# Mutating a nanobody against a Vibrio MutT/nudix family protein

The site on this MutT/nudix family protein from Vibrio posed a mixed chemical problem. It combined flexible, positively charged side chains with a few nonpolar strand residues and a serine-rich loop. Such a surface is well solvated, and a binder must compensate for the water it displaces from polar groups.

Target sequence: MKHLSKAIVVQDGKVLVQETVKSSSGAKVIDFPLGRVSDNESATDAARKLIVESDSNNVQHAATFSGVNEKGGRTYYAIFKADAQVKLKLAQSDMPESTRWVAPKDLPLNDFYAEDIDFIKTHLPQYS

Starting nanobody (VHH) sequence: EVQLVESGGGLVQAGGSLRLSCVASGITVDDEILAWYRQPPGNERDWVATIDDDTTYYADSVKGRFTVSRDNAKNTLYLQMNSLEPEDTATYYCWDKLNNIWGQGTLVTVSS

A model of the two together, with the target as the first chain:
């Protein structure tokens, strides 16, 4: 059973998303940066590792939420706020995915995993 | 350091079989979401199959012909390919979704 963490990075009123593919079909999907929560590691720290920046103190953790994923484990949503001038990139950059910044009101919800829509509607607006 | 190394590719006649291996290091294959992709010459990478815990998924084009599996003792992901067709010609890659790491690929050529 896997526990997963997504880094929800908010900067200048926008959230960072990735275009990727669904594990179950290969179909295109929009997701947040995703990593495994290792033993003896907090979900927040697991998500923090996905973010690369010139100064790690410029990204502040705001909150972490969770839900049960389709495999019975938990998916965590760790929210980080970055000041507008902070330059960010993801630790994992050599895949066919692309990243972009999108205002929460402009997120194409039908292109996300169904389980992420509740987080996006319920929690994300408070932090953007 | 996470590494994935594919092997087992080669030239095979249509109707034949081939088993690909993807040996992992730096991870435990049982803990990951692992997939096979293939890239036909001059085309984009296409999803082939995924294994996530005991659940397997297959692209429609390979269902019934291909089987993804793993051997936890050898830390290896397999793709058994049966009833191969010329359309299966591609470089095959294994992918670890959670680490976002790809192998170097192994070429499969299916001749008529």
């Amino acid at each position: 059973m896997k526990h997963l963490s997504k880094a929800i990075v908010v900067q200048d009123g926008k959230v960072l998303v990735q275009e990727t593919v669904k594990s179950s079909s290969g179909a295109k999907v929009i997701d947040f940066p995703l990593g495994r929560v290792s033993d003896n590691e907090s979900a927040t720290d697991a998500a923090r590792k996905l973010i690369v920046e010139s100064d790690s103190n410029n990204v502040q953790h705001a909150a972490t939420f969770s839900g049960v994923n389709e495999k019975g484990g938990r998916t965590y949503y760790a929210i980080f706020k970055a000041d507008a001038q902070v330059k960010l990139k993801l630790a994992q950059s050599d895949m066919p995915e692309s990243t972009r910044w999108v205002a929460p009101k402009d997120l194409p919800l039908n292109d996300f995993y169904a389980e992420d829509i509740d987080f996006i509607k319920t929690h994300l607006p408070q932090y953007s | 350091e996470v590494q994935l190394v594919e092997s087992g590719g080669g030239l095979v006649q249509a109707g034949g079989s081939l088993r690909l291996s993807c040996v992992a290091s730096g991870i435990t294959v049982d803990d990951e979401i692992l997939a096979w992709y293939r890239q036909p010459p001059g085309n984009e990478r296409d999803w082939v199959a995924t294994i996530d815990d005991d659940t397997t998924y297959y692209a429609d084009s390979v269902k019934g012909r291909f089987t993804v599996s793993r051997d936890n003792a050898k830390n290896t992901l397999y793709l058994q390919m049966n009833s191969l067709e010329p359309e299966d010609t591609a470089t095959y890659y294994c992918w670890d979704k959670l680490n976002n790491i790809w192998g170097q690929g192994t070429l499969v050529t299916v001749s008529s």

Residues were numbered sequentially along each chain, not by an antibody scheme. All structures and binding changes described here were computational predictions, not experimental observations.

In the starting model, acidic residues of the binder's CDR1 and CDR2 loops met target Lys2 and Arg36, while CDR3 lay against target Leu4, Val21 and Leu34. Each candidate carried one mutation and was compared with the reference, the best design up to that point.

## 1. Leu98Glu

Under Leu98Glu, predicted affinity for the target fell sharply. The CDR3 leucine had rested against target Lys2, Leu4, Leu34 and Arg36, whereas the mutant could not be placed reliably. Burying a carboxylate beside two leucines was probably costly despite the nearby positive charges.

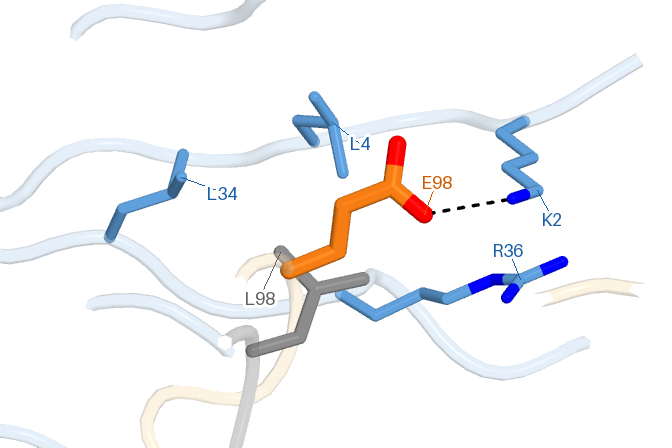
Leu98Glu, with the old side chain in gray, the new one in orange, and target Lys2, Leu4, Leu34 and Arg36 in blue. These views use one predicted model apiece and draw its polar contacts as dashes; the text goes by what most predictions agree on, which may be fewer bonds.

## 2. Tyr57Asn

When the binder took on Tyr57Asn, the result was a predicted loss of binding. Both side chains at this CDR2 position touched target Ser24. The smaller asparagine may have offered less surface without adding a hydrogen bond, and the starting design remained the reference.

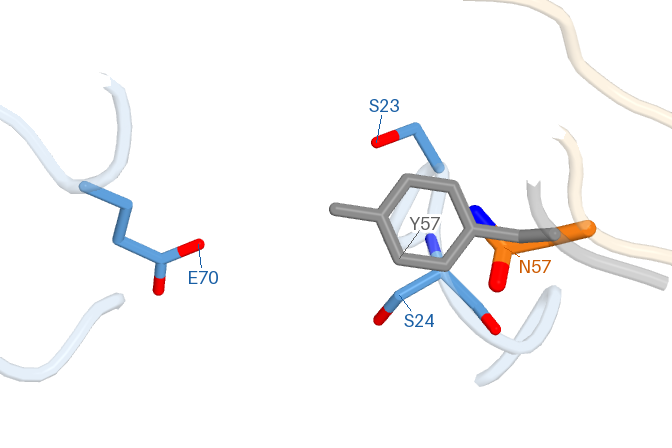
Tyr57Asn beside target Ser23, Ser24 and Glu70.

## 3. Asn100Thr

Under Asn100Thr, the modelled interface became much stronger, and this candidate became the reference. The CDR3 asparagine had leaned on target Gln92; threonine contacted target Ala91 and formed a backbone hydrogen bond with Gln92.

The pose also shifted. Target Arg36 gained a backbone hydrogen bond with binder Asp31 and a salt bridge with binder Glu32, and framework Tyr37 hydrogen-bonded to target Asp94. Binder Asp31, Ile33 and Trp47 lost packing against target Arg36, Lys2 and Ser24, respectively. The compact, branched threonine may have let the nanobody settle where several polar contacts could form together.

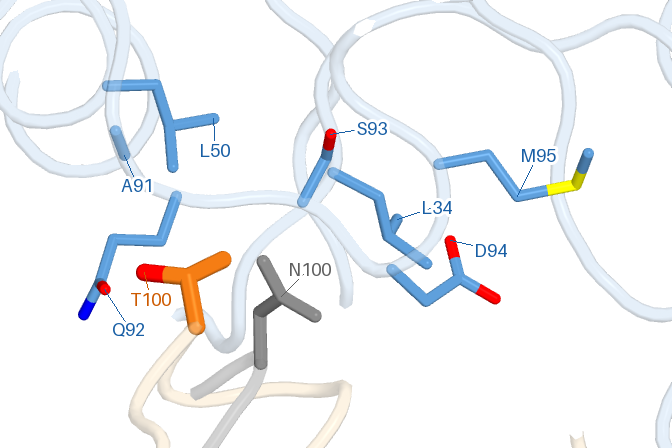
Asn100Thr among target residues including Leu34, Ala91, Gln92 and Asp94.

## 4. Tyr57Phe

Following Tyr57Phe, the binder was predicted to bind about as strongly as before. Both rings lay against target Ser23 and Ser24, suggesting that the tyrosine hydroxyl contributed little. The mutation was not carried forward.

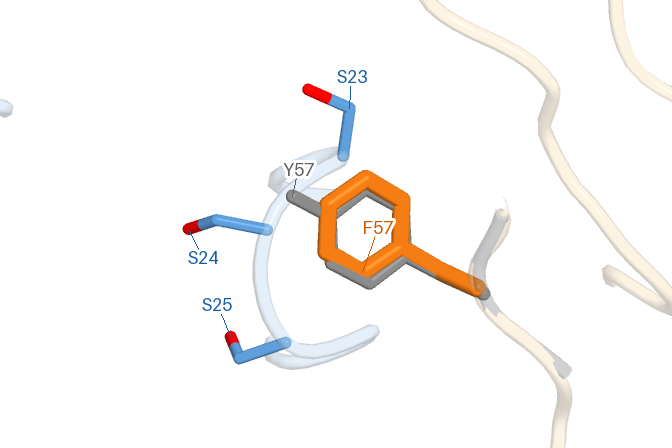
Tyr57Phe with target Ser23, Ser24 and Ser25.

## 5. Thr100Lys

With Thr100Lys, computed affinity went down. Lysine hydrogen-bonded to the backbone of target Leu34 but gave up threonine's contacts with target Ala91 and Gln92, and binder Trp102 also left Gln92. Gains elsewhere, including a hydrogen bond from binder Thr50 to target Ser23, apparently did not compensate.

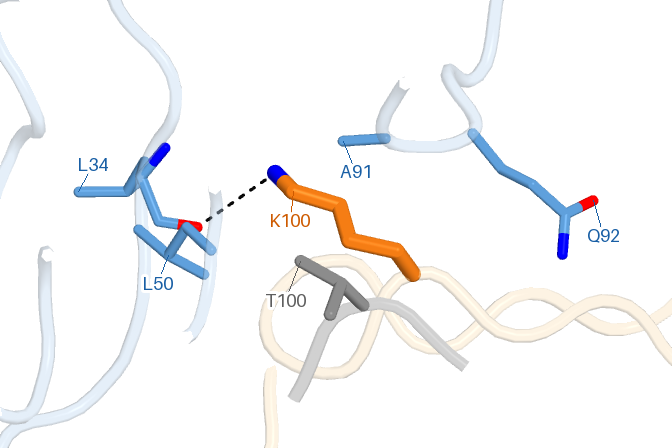
Thr100Lys near target Leu34, Leu50, Ala91 and Gln92.

## 6. Asp52Gln

Introducing Asp52Gln resulted in a large predicted loss of binding. The CDR2 aspartate had formed a salt bridge with target Lys71, whereas the neutral glutamine only grazed that residue and target Ser23. Binder Trp95, Thr100 and Trp102 also lost contacts with target Gln92, so the disturbance seemed to spread well beyond the missing charge pair.

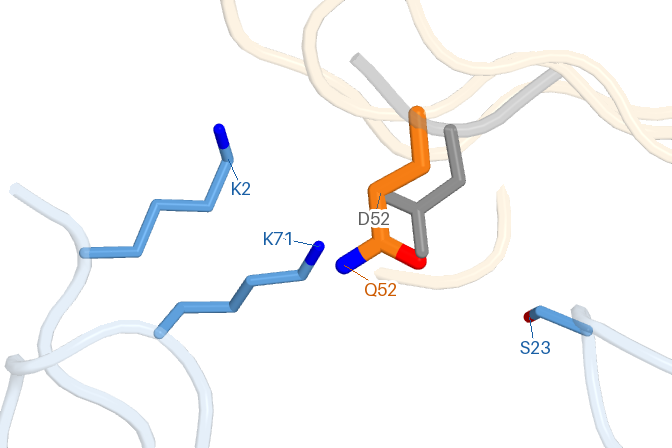
Asp52Gln with target Lys2, Ser23 and Lys71.

## 7. Lys97Gln

Under Lys97Gln, the predicted interface became far weaker. The CDR3 lysine had made only glancing contact with target Thr20, Val21, Leu34 and Tyr113, yet its replacement left no dependable binding orientation. Those sparse contacts did not explain so large an effect.

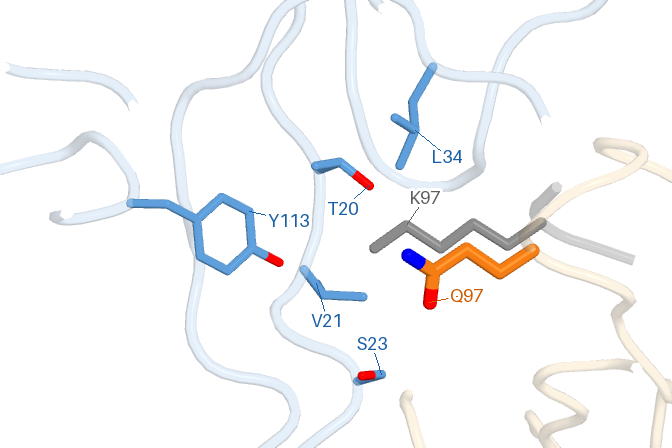
Lys97Gln among target Thr20, Val21, Ser23, Leu34 and Tyr113.

## 8. Leu98Met

Following Leu98Met, the binder was expected to bind much more weakly. Methionine still lay against target Leu4, Leu34 and Arg36, but lost the contact with target Lys2 and the backbone-to-backbone hydrogen bond with Arg36. The bond between binder Thr100 and target Gln92 also disappeared. Hydrophobicity alone thus seemed insufficient; leucine's branched shape may have helped position the CDR3 backbone.

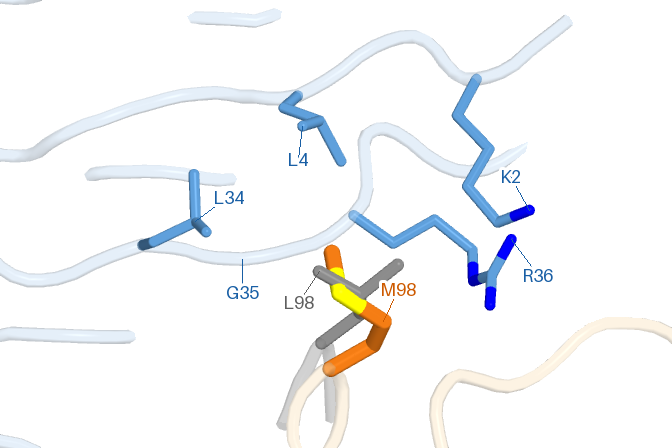
Leu98Met beside target Lys2, Leu4, Leu34, Gly35 and Arg36.

## 9. Lys97Tyr

Under Lys97Tyr, modelled affinity dropped steeply. Where lysine had made light contact, tyrosine hydrogen-bonded to the target's Tyr113 and Val21 backbone and touched its Ser23. However, the pose shifted: framework Trp47 exchanged target Val21 for Ser24 and Ser25, and framework Tyr37 separated from target Asp94. The new local bonds apparently came at the expense of the wider fit.

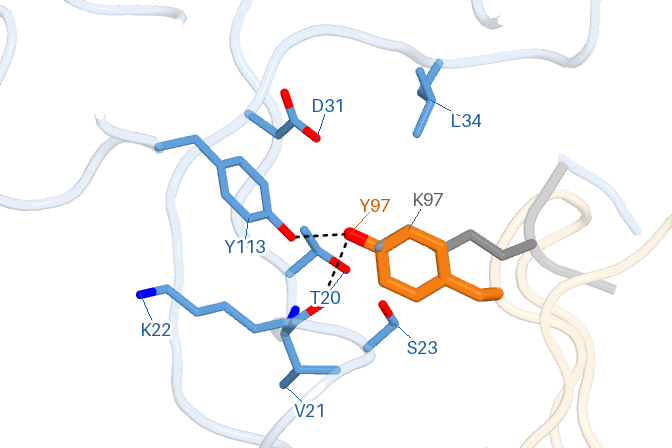
Lys97Tyr with target residues including Thr20, Val21, Ser23 and Tyr113.

## 10. Asp52Ser

When the binder took on Asp52Ser, the computed result was a severe loss of binding. Serine removed the charge that had paired with target Lys71, and no well-defined complex emerged. A short neutral residue had now fared as poorly as a longer one, pointing to charge as the relevant property.

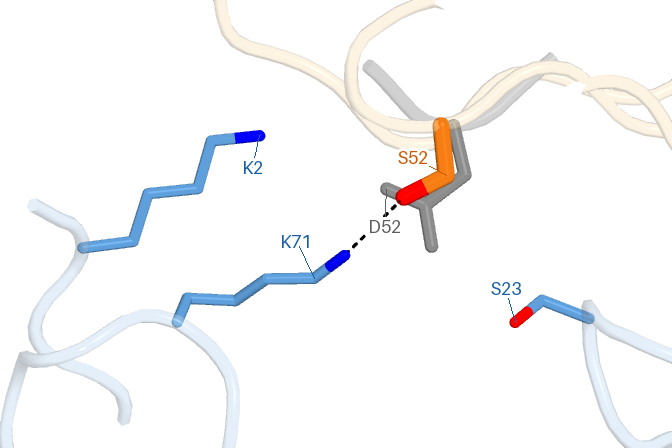
Asp52Ser near target Lys2, Ser23 and Lys71.

## 11. Leu98Tyr

With Leu98Tyr, the modelled interface became weaker. Tyrosine retained all four of leucine's packing partners and the backbone hydrogen bond with target Arg36, perhaps explaining why it cost less than methionine. Although binder Asp31 gained a backbone hydrogen bond with target Lys2, binder Asp53 lost its salt bridge to that lysine, and binder Thr100 lost its bond to target Gln92.

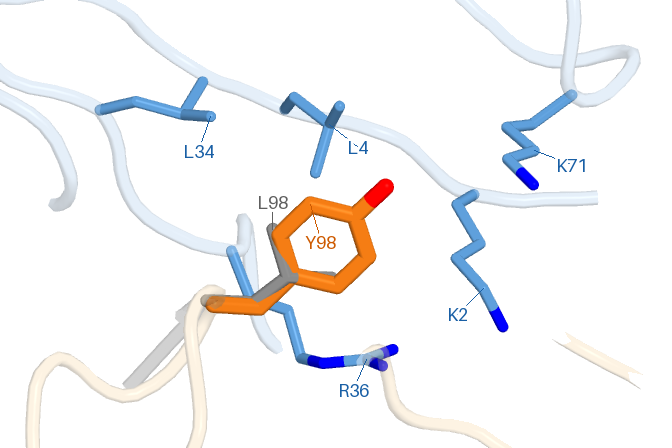
Leu98Tyr among target Lys2, Leu4, Leu34, Arg36 and Lys71.

## 12. Glu32Asp

After Glu32Asp, the binder was predicted to hold the target about as strongly as before. The shorter CDR1 acid preserved the salt bridge with target Arg36, and binder Asp52 gained one with target Lys2. Either length of acid appeared acceptable, and the reference kept glutamate.

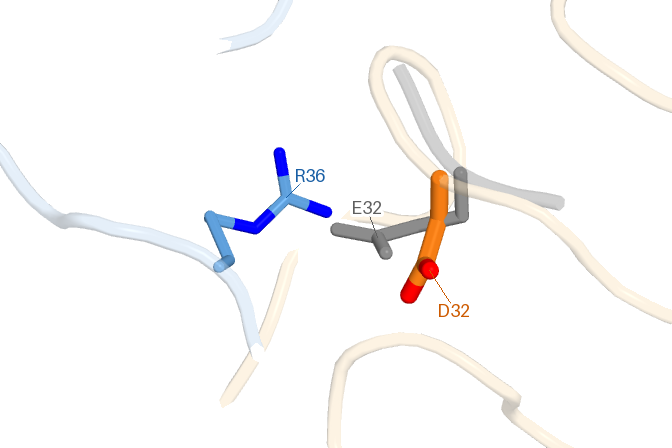
Glu32Asp beside target Arg36.

## 13. Tyr57Asn

Under Tyr57Asn, now combined with the earlier Asn100Thr, predicted affinity went up, and this candidate became the reference. Tyrosine had rested on target Ser23 and Ser24; asparagine hydrogen-bonded to the Ser23 backbone and contacted target Ser25 and Gly26. Binder Lys97 gained a hydrogen bond to target Thr20, while binder Asp52 and Glu44 gained packing against target Ser23 and Glu97, respectively.

The same mutation had been unfavorable in candidate 2. The pose shift accompanying Asn100Thr plausibly brought the target loop's backbone within reach of the short amide, making the value of the mutation depend on its background.

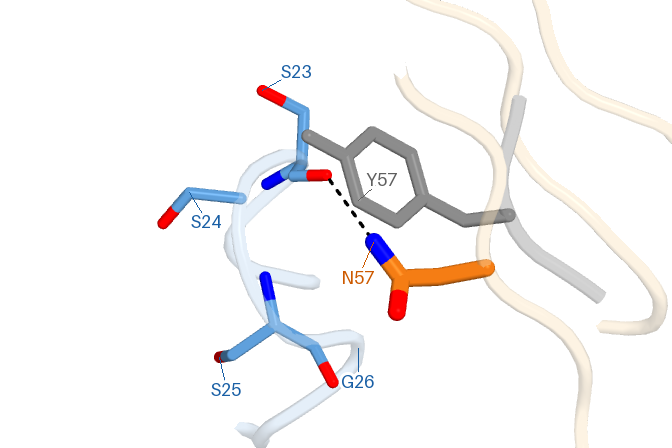
Tyr57Asn with target Ser23, Ser24, Ser25 and Gly26.

## 14. Lys97Leu

Introducing Lys97Leu led to a large predicted loss of binding. In the new reference, lysine hydrogen-bonded to the target's Thr20, Tyr113 and Val21 backbone. Leucine, whose side chain cannot donate hydrogen bonds, merely touched target Ser23. The pose moved, and binder Tyr37 lost target Asp94. Together with the glutamine and tyrosine results, this suggested a need for lysine's reach and terminal ammonium group.

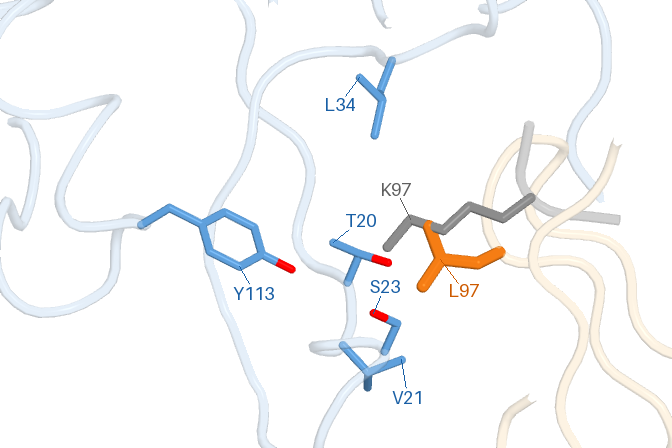
Lys97Leu near target Thr20, Val21, Ser23, Leu34 and Tyr113.

## 15. Glu32Tyr

Under Glu32Tyr, the computed interface became much weaker. The salt bridge to target Arg36 gave way to marginal contact with that residue and target Lys2. Arg36 also lost its backbone hydrogen bond with binder Asp31 and its packing with binder Leu98. Since aspartate had been tolerated, a negative charge here probably helped hold the arginine in place.

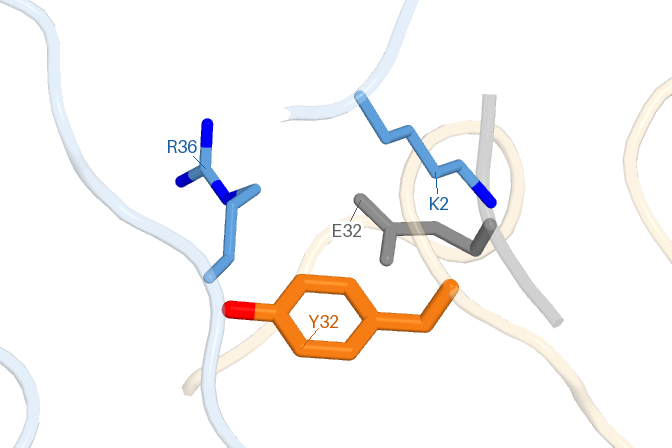
Glu32Tyr beside target Lys2 and Arg36.

## 16. Leu98Trp

Following Leu98Trp, the binder was predicted to bind far more weakly. Leucine had fitted against target Lys2, Leu4 and Arg36 and paired its backbone with that of Arg36; with tryptophan, the arrangement of the complex was uncertain. The double ring was probably too bulky for a space that had accepted tyrosine only at a cost.

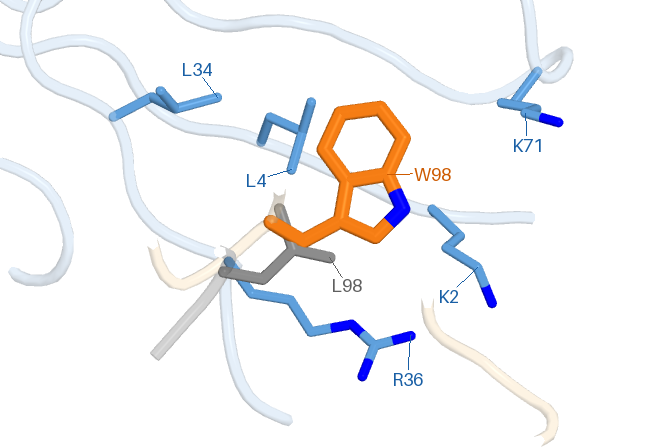
Leu98Trp with target Lys2, Leu4, Leu34, Arg36 and Lys71.

## 17. Asp31Leu

With Asp31Leu, expected affinity went down greatly. This CDR1 aspartate had formed salt bridges with target Lys2 and Arg36, plus a backbone hydrogen bond with the latter. Leucine scarcely reached Lys2, and binder Tyr37 lost its contacts with target Asp94. Because the two side chains branch alike, the missing charge was the likeliest cause.

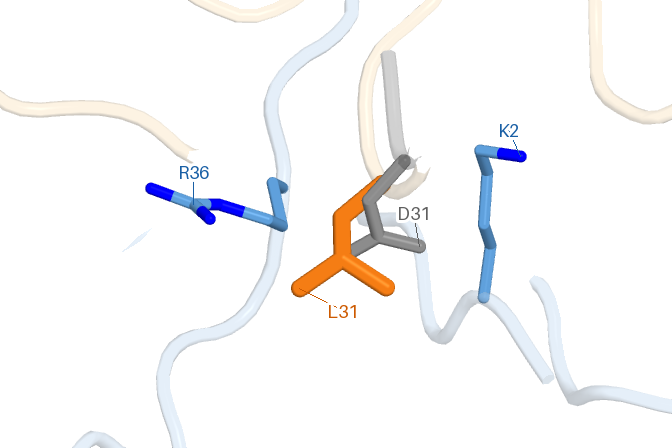
Asp31Leu near target Lys2 and Arg36.

## 18. Asp52Gln

When the Tyr57Asn/Asn100Thr reference took on Asp52Gln, the result was again a large predicted loss of binding. Aspartate now touched and hydrogen-bonded to target Ser23 as well as pairing with target Lys71, and the glutamine variant had no reliable placement. Unlike the preference at binder position 57, this one held in both backgrounds tested.

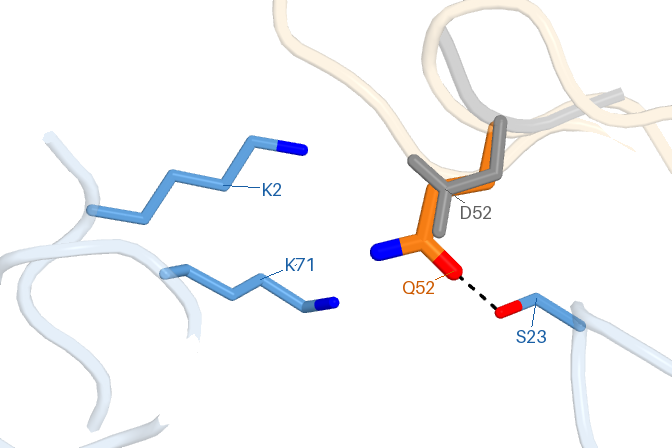
Asp52Gln beside target Lys2, Ser23 and Lys71.

## 19. Asn99Asp

Under Asn99Asp, the modelled interface became neither appreciably stronger nor weaker. The CDR3 asparagine had made no persistent contact. Aspartate formed a salt bridge with target Arg36, but binder Asp31 lost its backbone hydrogen bond to that residue. An arginine already paired with two acids may have had little to gain from a third, and the mutation was not retained.

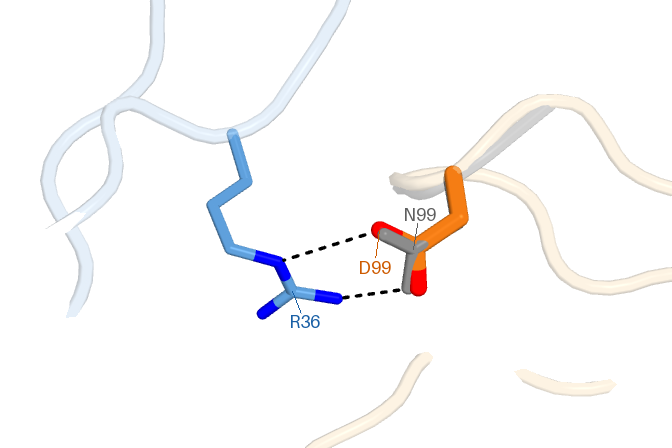
Asn99Asp with target Arg36.

## What the predictions favored

The best design overall was Tyr57Asn/Asn100Thr, which had a confidently modelled interface and was predicted to bind far better than the starting nanobody.

Final sequence: EVQLVESGGGLVQAGGSLRLSCVASGITVDDEILAWYRQPPGNERDWVATIDDDTTNYADSVKGRFTVSRDNAKNTLYLQMNSLEPEDTATYYCWDKLNTIWGQGTLVTVSS

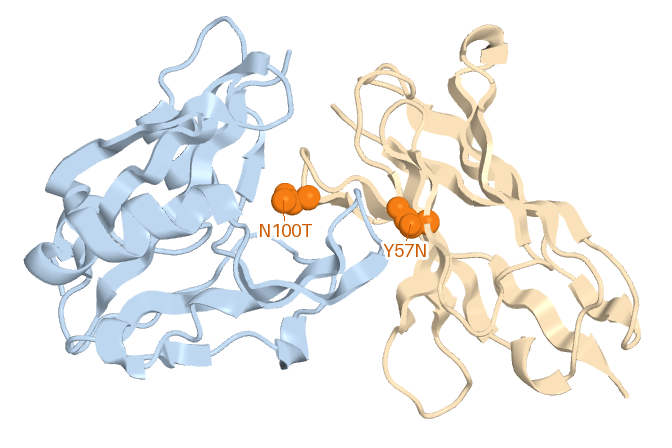
The final complex, with the target in pale blue, the binder in pale orange and the Tyr57Asn/Asn100Thr side chains as orange spheres.

The predictions favored acids at binder positions 31, 32 and 52, facing target Lys2, Arg36 and Lys71, with either acid serving at 32. In CDR3, they favored lysine at 97 for its hydrogen bonds and leucine at 98 for nonpolar packing that preserved backbone pairing. Compact polar residues suited the target's loops: threonine at binder position 100 beside target Ala91 and Gln92 and, once that was present, asparagine at 57 beside target Ser23. Binder Tyr37, Trp47, Asp53, Trp95 and Trp102 also contacted the target but were not tested by mutation.

The changes to avoid were neutralizing the acids at 31, 32 or 52, replacing binder Lys97 or Leu98 even with a broadly similar residue, and placing a long, charged lysine at 100. An added hydrogen bond or salt bridge was not enough by itself; the predictions favored new contacts that left the charge pairs and the fit of CDR3 intact.